# Sequential single-residue substitutions in a nanobody against a limonene-1,2-epoxide hydrolase domain protein

The target was the limonene-1,2-epoxide hydrolase domain-containing protein from Alphaproteobacteria; the sequence used may be one domain of it.

Target sequence: MSVEAEAKIREFLSVFHTGSLDTKQLSSYFSESATYLHRARHAEPLRGRSAIIEELEQQFTRYSDCACQIHAIASTDRQVFTERTDEVVMRRDGKRVSVLLCGIFDLDMEYRITNWREYWDMDDVLKQTSDVGA

Starting nanobody (VHH) sequence, the first baseline: QVQLVESGGRLVQTGGSLRLSCAASGDWKKVNILGWFRQAPGKEREFVAAILWEGMRHYYADSVAGRFTISRDNAKNTVALQMNSLKPEDTAIYYCAAWEFESKLEMYEYWGQGTQVTVSS

Folding the sequences together gives this model.
């Protein structure tokens, strides 16, 4: 258990509670060679700080009003586990999307993210954003 | 880009069977979910069936459950809809559709041009 690691991840997630993304601030949370797997079984995880920041910038062109609600947080010395609801408003149609997920963060000794993995329910999101299963 | 091409729509009699096929091309390996929608004259497009890319989970509209079967041919990049016990209310243009998730908040939707199914009494 690491209070410092958990505090760092809470701070990181709070960066997304804004209408515009501060990419200099966001970059400081990642190691240079960090990886990001934003859905399970993705064939090619994002590799490198620059690629991760570019992806997150692209995501923010598509939604607003991001809110990360942490339901539970736990840690080992170098991992942080979060159970969250991430809510956004999609810019294209104004629909609110609510994603239940588990996020896992591996950290280095300077508390920078080296590996970030997200696990969420694909058909739950599809049903909120399309008519599948209606 | 992903392209979807439907085939197999035709005139059939009530109680008959028909198999629709959807061929995917382009960057189709990025697609996570494939399915079928239909639109009858004067009505909104409605969901029919969907399948996850790996073929592990299937979804059906209540109006077709037990009569239609969606399947994927992993070797041929095709999705099929087997339609049995057809009724006049199944008359519609049937559209193949696909969804790609780049992230939890980024979904792309692709549609085919449709194939006409007509069920006569």
């Amino acid at each position: 258990m690491s209070v410092e690691a958990e505090a760092k991840i809470r701070e990181f997630l709070s960066v997304f509670h804004t209408g515009s993304l501060d990419t200099k601030q966001l970059s400081s949370y990642f190691s240079e060679s960090a990886t990001y797997l934003h859905r399970a079984r993705h064939a090619e995880p994002l590799r490198g700080r620059s690629a991760i920041i570019e992806e997150l910038e692209q995501q923010f062109t598509r939604y607003s009003d991001c809110a990360c609600q942490i339901h539970a947080i736990a840690s080992t010395d170098r991992q942080v586990f979060t159970e969250r609801t991430d809510e956004v408003v999609m810019r294209r149609d104004g629909k609110r999307v609510s994603v239940l997920l588990c996020g896992i963060f591996d950290l280095d000794m300077e508390y920078r993210i080296t590996n970030w993995r997200e696990y969420w329910d694909m058909d739950d999101v599809l049903k909120q954003t399309s008519d599948v299963g209606a | 880009q992903v392209q979807l091409v439907e085939s197999g729509g035709r005139l059939v009699q009530t109680g008959g069977s028909l198999r629709l096929s959807c061929a995917a091309s382009g960057d189709w390996k990025k697609v996570n979910i494939l399915g079928w929608f239909r639109q009858a004259p004067g009505k909104e497009r409605e969901f029919v069936a969907a399948i996850l890319w790996e073929g592990m989970r299937h979804y059906y509209a209540d109006s077709v459950a037990g009569r239609f079967t969606i399947s994927r041919d992993n070797a041929k990049n095709t999705v099929a809809l087997q339609m049995n016990s057809l009724k006049p209310e199944d008359t519609a243009i049937y559209y193949c559709a696909a969804w790609e998730f780049e992230s939890k908040l980024e979904m792309y939707e692709y549609w085919g041009q449709g194939t006409q199914v007509t069920v006569s009494s």

All structures described here were computed, and whether a substitution raised, lowered or preserved binding was likewise judged by computation, not by measurement. Residues are numbered sequentially along each chain shown, not by an antibody scheme.

Trial 1. The substitution was Y to W at position 108 of the binder, near the end of CDR3. Its predicted effect was strongly unfavorable for binding, and the baseline was retained. In the baseline, Y108 made only marginal contact with R62 of the target. With W108, the model no longer placed the nanobody reliably on the target, so no contact could be assigned to the new side chain. Because Y108 contributed so little directly, the loss probably did not come from a missing contact; the larger indole may have been poorly accommodated where the phenol had fitted, although the contacts alone do not establish this.

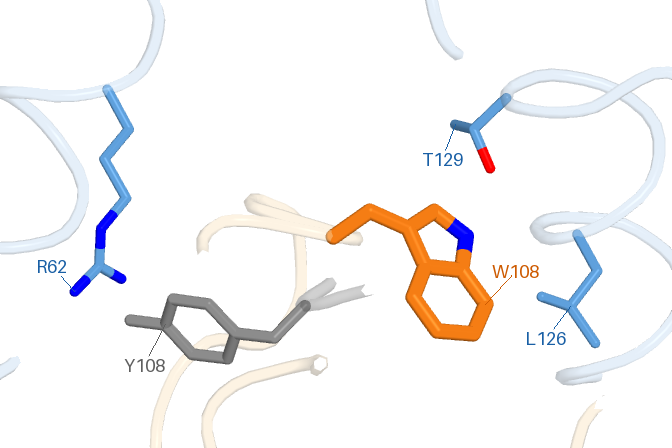
Close-up of Y108W, with the old side chain in gray, the new one in orange and target residues R62, L126 and T129 in blue. Here and below, any dashes link polar atoms that lie close in one sampled model; a bond that most other predictions lack is treated as absent in the text.

Trial 2. The substitution was F to I at position 101, in CDR3. After it, the predicted affinity for the target was about the same, and F101 was kept. In the baseline, F101 lay against W120, M122, V125 and L126 of the target, and its backbone hydrogen-bonded to target R39. I101 kept the backbone hydrogen bond and the contacts with W120, M122 and L126, but lost V125. Elsewhere, binder E102 gained a hydrogen bond to target H42. Isoleucine is smaller than phenylalanine but still hydrophobic, which probably explains why most of this apolar contact survived.

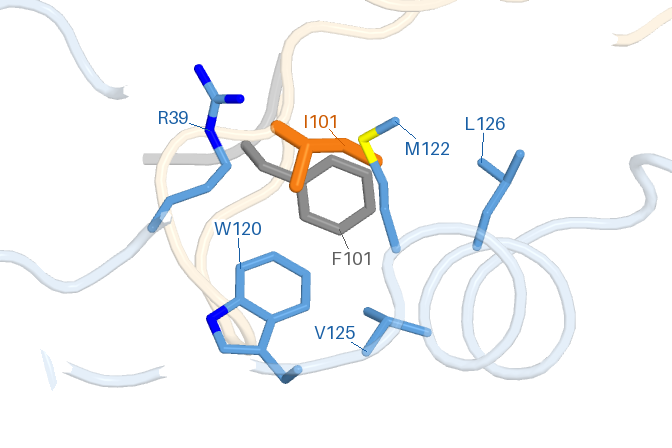
Close-up of F101I, with target residues R39, W120, M122, V125 and L126.

Trial 3. The substitution was W to M at position 99, at the start of CDR3. Relative to the baseline, predicted binding persisted essentially unchanged, and W99 was kept. W99 had rested on L126 and V132 of the target, whereas M99 only grazed L126. The nanobody also shifted on the target: framework residues F37 and F47 came to touch S130 and L52 reached M122, while N32 and I33 lost M122 and F37 lost D131. The flexible, hydrophobic methionine was a poor replacement for the broad tryptophan surface in terms of contact, but the new framework and CDR2 contacts may have compensated.

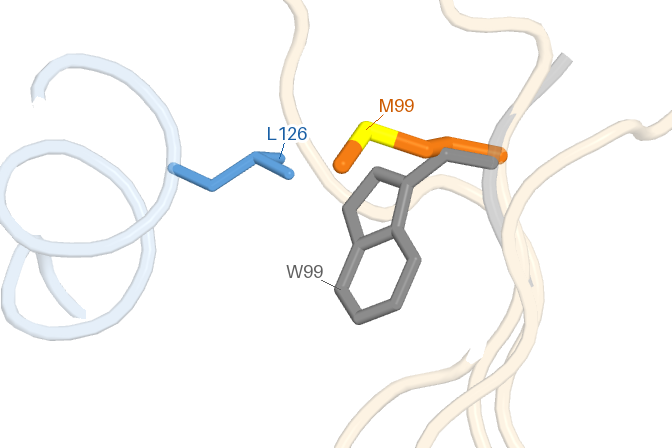
Close-up of W99M, with the old binder laid onto the new pose and target residue L126 drawn.

Trial 4. The substitution was I to V at position 33, in CDR1. When it was modeled, the complex with the target was predicted to be stabilized, and V33 was carried forward into the baseline. I33 had touched M122 and L126, both on a helix of the target. V33 kept L126 but lost M122. The two side chains are alike in character, valine being one methylene shorter, so the hydrophobic nature of the position was preserved. The listed contacts do not explain why the smaller residue was favored, since one of them disappeared and none was gained.

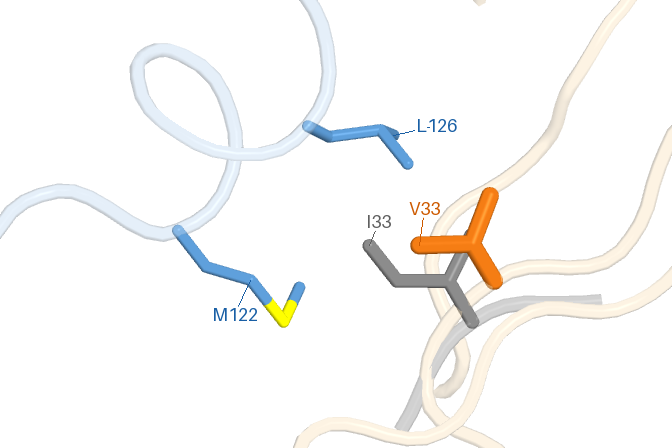
Close-up of I33V, with target residues M122 and L126.

Trial 5. The substitution was E to Y at position 106, in CDR3. Its predicted effect was neutral for binding, and E106 was kept. E106 had formed a salt bridge with target R62 and lain against the same residue. Y106 retained the contact with R62 but, being uncharged, could not retain the salt bridge. Other acidic residues of the binder made new ionic contacts, E100 with target R39 and E102 with target R62; S103 also touched Q59, while W99 lost S130. The new salt bridge from E102 plausibly offset the one lost at position 106.

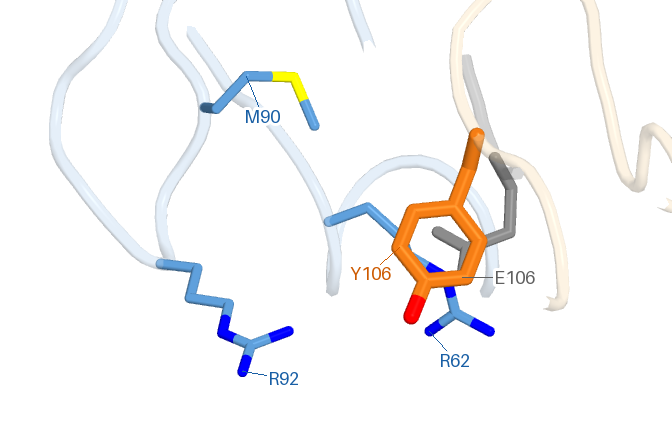
Close-up of E106Y, with target residues R62, M90 and R92.

Trial 6. The substitution was W to R at position 99, in CDR3. After it, the predicted affinity for the target was much lower, and W99 was again kept. In this baseline, W99 lay against L126, S130 and V132 of the target. With R99, the nanobody could not be placed reliably, and no contacts could be assigned. Methionine at the same position had been tolerated despite making little contact, so lost contact alone is an unlikely cause. The more probable difference is the positive charge, which would be costly to bury beside hydrophobic residues such as L126 and V132.

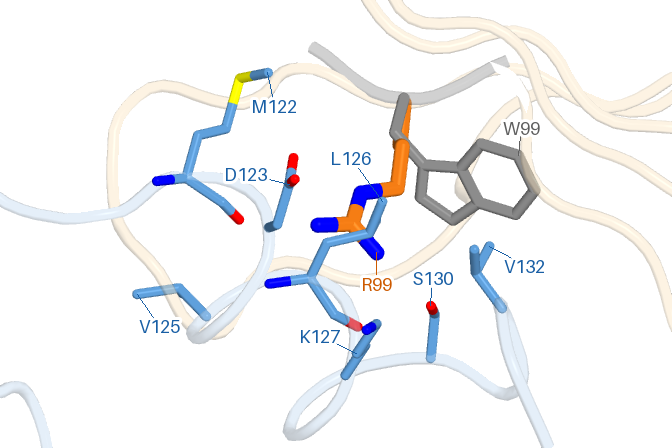
Close-up of W99R, with the variant laid onto the earlier design's pose and target residues M122, D123, V125, L126, K127, S130 and V132 drawn.

Trial 7. The substitution was F to L at position 101, in CDR3, now in the V33 background. Relative to the baseline, predicted binding deteriorated, and F101 was retained. L101 still touched W120, M122, V125 and L126, as F101 had, and its backbone hydrogen-bonded to target R39. The list of contacts therefore gives no reason for the loss. One possibility is that leucine, lacking an aromatic ring, filled the same site less completely. That reading is tentative, because isoleucine had been roughly neutral here in the starting design.

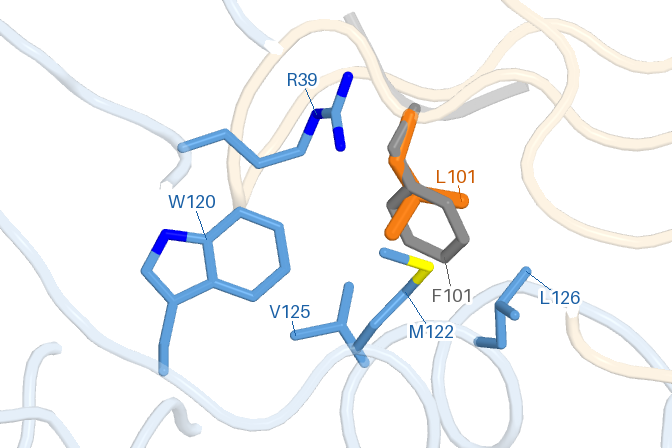
Close-up of F101L, with target residues R39, W120, M122, V125 and L126.

Trial 8. The substitution was F to W at position 101, in CDR3. When it was modeled, the complex with the target was predicted to be destabilized, and the baseline did not change. W101 touched the same target residues as F101 had, namely W120, M122, V125 and L126, and binder L105 gained a contact with V99. The contacts again do not account for the outcome. Tryptophan is aromatic, so aromaticity alone was evidently not sufficient at this position; its greater bulk may have been harder to accommodate among these residues.

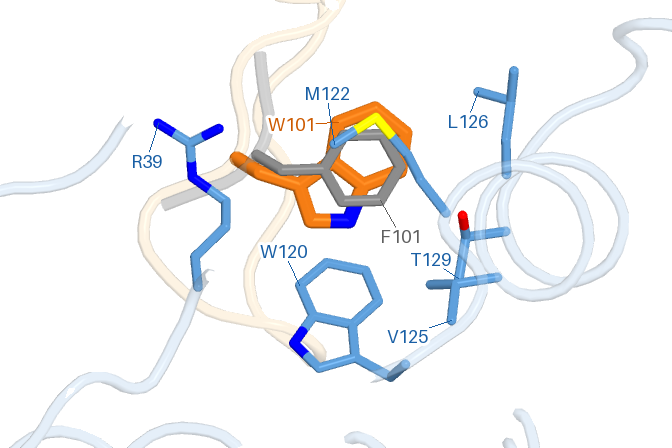
Close-up of F101W, with target residues R39, W120, M122, V125, L126 and T129.

Trial 9. The substitution was F to P at position 101, in CDR3. Its predicted effect was unfavorable for binding, and F101 remained in the baseline. P101 touched only R39 and M122 of the target, losing W120, V125 and L126, although its backbone hydrogen-bonded to R39. Neighboring contacts changed as well: K104 lost D86 and V99, W99 lost S130, and L105 gained V99. Proline is small and its ring restricts the backbone, so it probably both filled the hydrophobic site poorly and disturbed the rest of the loop.

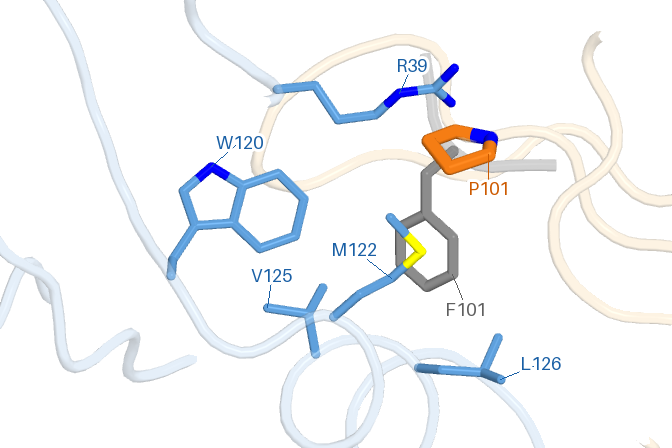
Close-up of F101P, with target residues R39, W120, M122, V125 and L126.

Trial 10. The substitution was L to R at position 105, in CDR3. After it, the predicted affinity for the target was lower, and L105 was kept. L105 had lain against Y63 and V88 of the target. R105 kept both and added contact with Q59, a hydrogen bond to Q59, a backbone hydrogen bond to Y63 and a salt bridge with D86. More contacts, including polar ones, thus accompanied a worse prediction. A plausible reason is that the gains did not repay the cost of removing a charged side chain from water at a partly hydrophobic site.

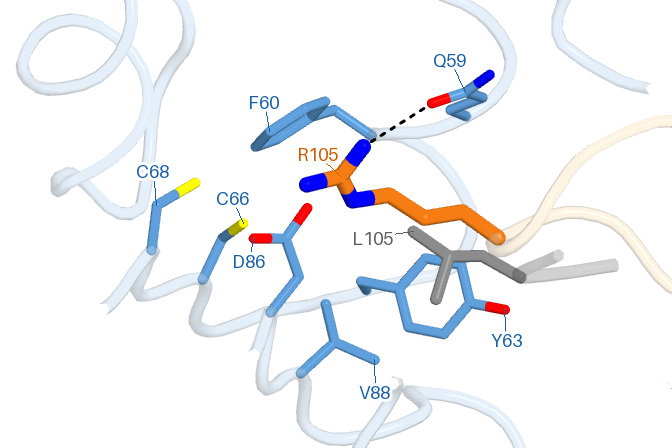
Close-up of L105R, with target residues Q59, F60, Y63, C66, C68, D86 and V88.

Trial 11. The substitution was L to F at position 105, in CDR3. Relative to the baseline, predicted binding improved, and F105 was carried forward alongside V33. F105 kept the contacts of L105 with Y63 and V88 and extended to D86, E87, V97 and V99, on strands of the target. Nearby, S103 gained a hydrogen bond to Y63, and E106 gained contact with M90 and a salt bridge with R92; K104 lost V99. The larger, uncharged aromatic ring probably covered more of this strand surface than leucine had.

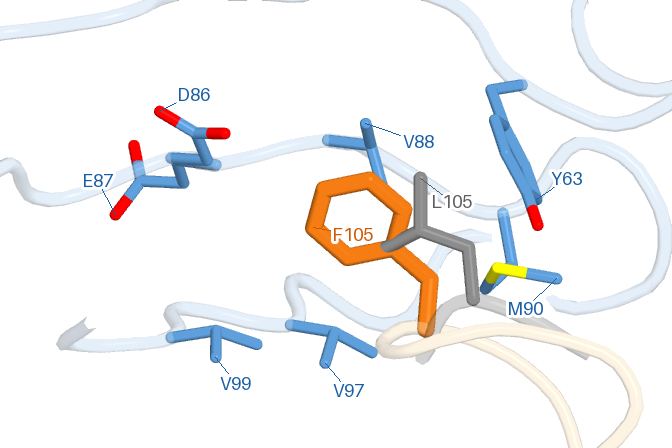
Close-up of L105F, with target residues Y63, D86, E87, V88, M90, V97 and V99.

Trial 12. The substitution was N to I at position 32, in CDR1. When it was modeled, the complex with the target was predicted to be essentially unaffected, and N32 was kept. N32 had touched target M122; I32 touched H42 instead. Elsewhere, V33 gained V132 and K104 gained E118, while E106 lost its contact with R62 and E102 no longer lay near the like-charged E55. Exchanging a polar side chain for a hydrophobic one thus redirected a small contact without a clear net benefit, which suggests that this position has a minor role.

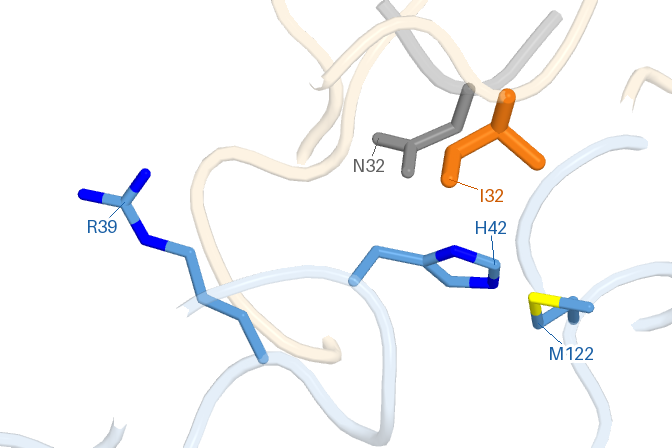
Close-up of N32I, with target residues R39, H42 and M122.

Trial 13. The substitution was E to D at position 54, in CDR2. Its predicted effect was neutral for binding, and E54 was kept. E54 had touched target H42, whereas D54 made no steady contact with the target. Aspartate carries the same charge on a shorter side chain, which probably explains why it fell short of H42. Elsewhere, E100 gained a salt bridge with target R39 and F101 gained contact with A40, while E106 lost R62. The contact with H42 appears dispensable in the model.

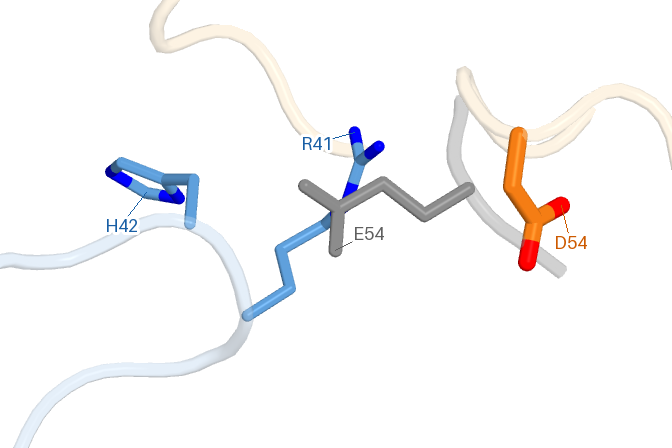
Close-up of E54D, with target residues R41 and H42.

Trial 14. The substitution was F to Y at position 101, in CDR3. After it, the predicted affinity for the target was about the same, and F101 was kept. In this baseline, F101 lay against W120, M122 and V125. Y101 kept M122 and V125, lost W120, and gained L126 together with a hydrogen bond to T129. Around it, E106 lost its salt bridge with R92 and its contact with M90, and S103 lost its hydrogen bond to Y63. The added hydroxyl found a polar partner, but losses elsewhere probably cancelled any gain.

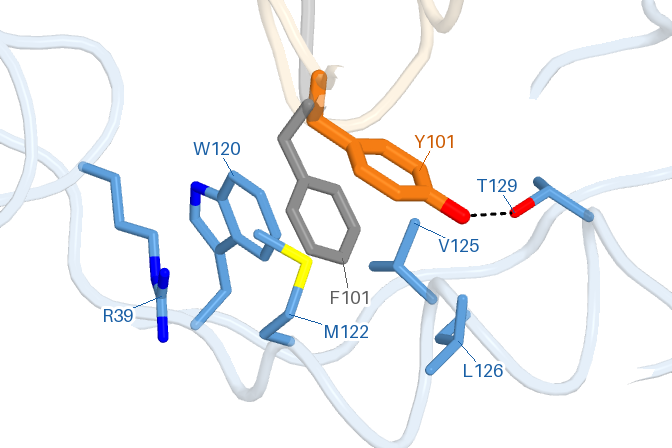
Close-up of F101Y, with target residues R39, W120, M122, V125, L126 and T129.

Trial 15. The substitution was M to L at position 107, in CDR3. Relative to the baseline, predicted binding improved, and L107 was carried forward with V33 and F105. L107 touched the same target residues as M107 had, L126 and T129, and K104 gained contact with E118. Because the direct contacts were unchanged, they do not explain the improvement. Leucine is hydrophobic like methionine but less flexible, so a smaller loss of freedom on binding is one possible contribution.

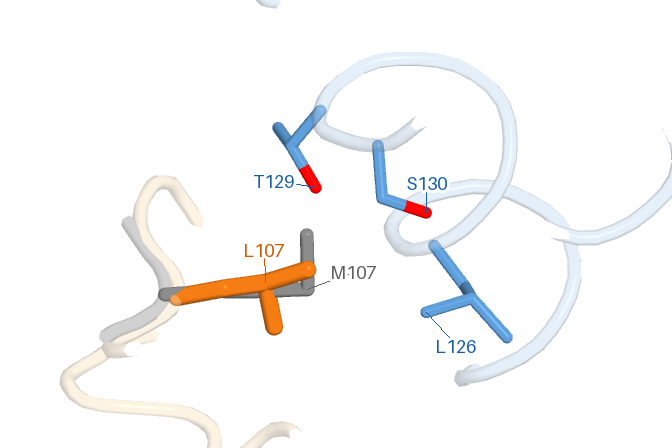
Close-up of M107L, with target residues L126, T129 and S130.

Trial 16. The substitution was E to Y at position 106, in CDR3, now in the background of V33, F105 and L107. When it was modeled, the complex with the target was predicted to be essentially unaffected, and E106 was kept. E106 had formed a salt bridge with R62 and a hydrogen bond to Y63, and had also touched M90. Y106 touched R62 and M90 only. W99 gained S130, while E54 lost H42, K104 lost E118 and L107 lost L126. As in the earlier background, tyrosine was tolerated here, its contact surface perhaps making up for the missing charge.

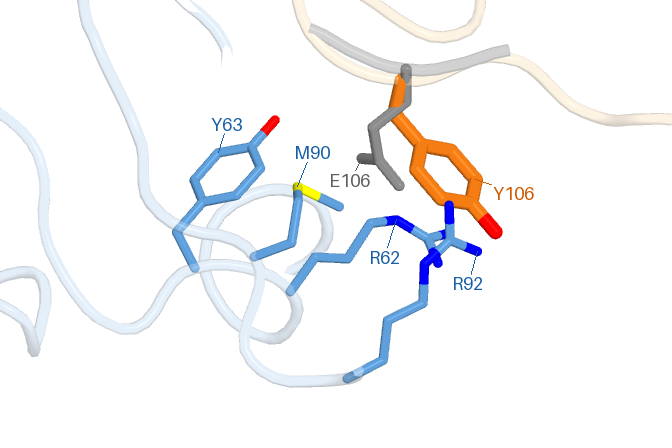
Close-up of E106Y, with target residues R62, Y63, M90 and R92.

Trial 17. The substitution was F to L at position 101, in CDR3, in the same background. Its predicted effect was strongly unfavorable for binding, and F101 was retained. L101 kept W120 and M122 and gained R39, but lost V125. E106 lost its hydrogen bond to Y63 and Y59 lost V132, while F37 gained V132, W99 gained S130 and E102 gained R62. Leucine had also been unfavorable here before F105 and L107 were present; its smaller, non-aromatic side chain probably suited the site less well than phenylalanine.

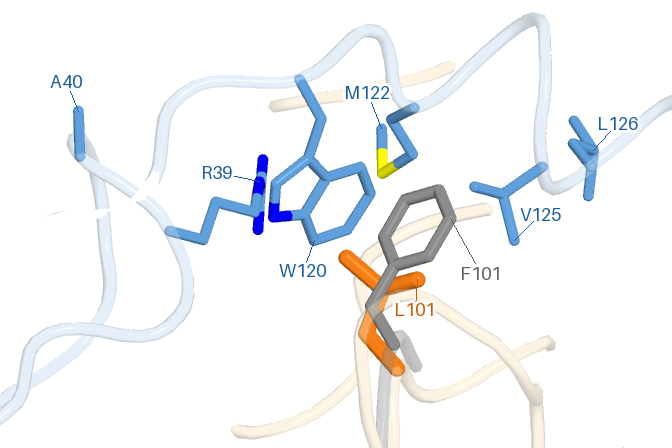
Close-up of F101L, with target residues R39, A40, W120, M122, V125 and L126.

The overall best design was therefore the baseline left by trial 15, which differs from the starting nanobody by I33V, L105F and M107L. It was predicted to bind far better than the start, with moderate confidence in its modeled interface.

Final nanobody sequence: QVQLVESGGRLVQTGGSLRLSCAASGDWKKVNVLGWFRQAPGKEREFVAAILWEGMRHYYADSVAGRFTISRDNAKNTVALQMNSLKPEDTAIYYCAAWEFESKFELYEYWGQGTQVTVSS

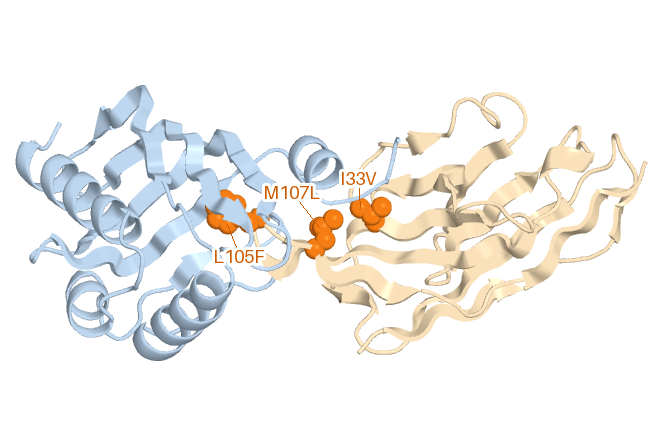
The whole final complex, with the target in pale blue, the binder in pale orange and the side chains that differ from the start as orange spheres.

Taken together, the predictions favor a binder that presents a mainly hydrophobic CDR3 to this target, with charged residues placed opposite charged partners. Position 105 should carry a large, uncharged aromatic side chain: phenylalanine spread over the strand residues around V88, V97 and V99, whereas arginine was unfavorable despite its added polar contacts. Position 101, facing W120, M122 and V125, is best left as phenylalanine. Tyrosine and, in the starting design, isoleucine were about neutral, but leucine, tryptophan and proline were unfavorable, so neither hydrophobicity nor aromaticity is a sufficient guide there.

Near L126, the predictions favor valine at position 33 and leucine at position 107, for reasons the contacts leave open. Position 99 tolerated methionine but not arginine, so a positive charge should be avoided there. Tyrosine should be kept at position 108, where tryptophan was strongly unfavorable. Positions 32, 54 and 106 were permissive to the single alternative tried at each, and appear less promising places to seek large gains.

In the final model, K104 forms salt bridges with D86 and E118, R57 with D123, and E102 with R39 and R62. These pairings suit the charges on the target and are reasonable to preserve, but none of those binder residues was varied, so their importance remains untested.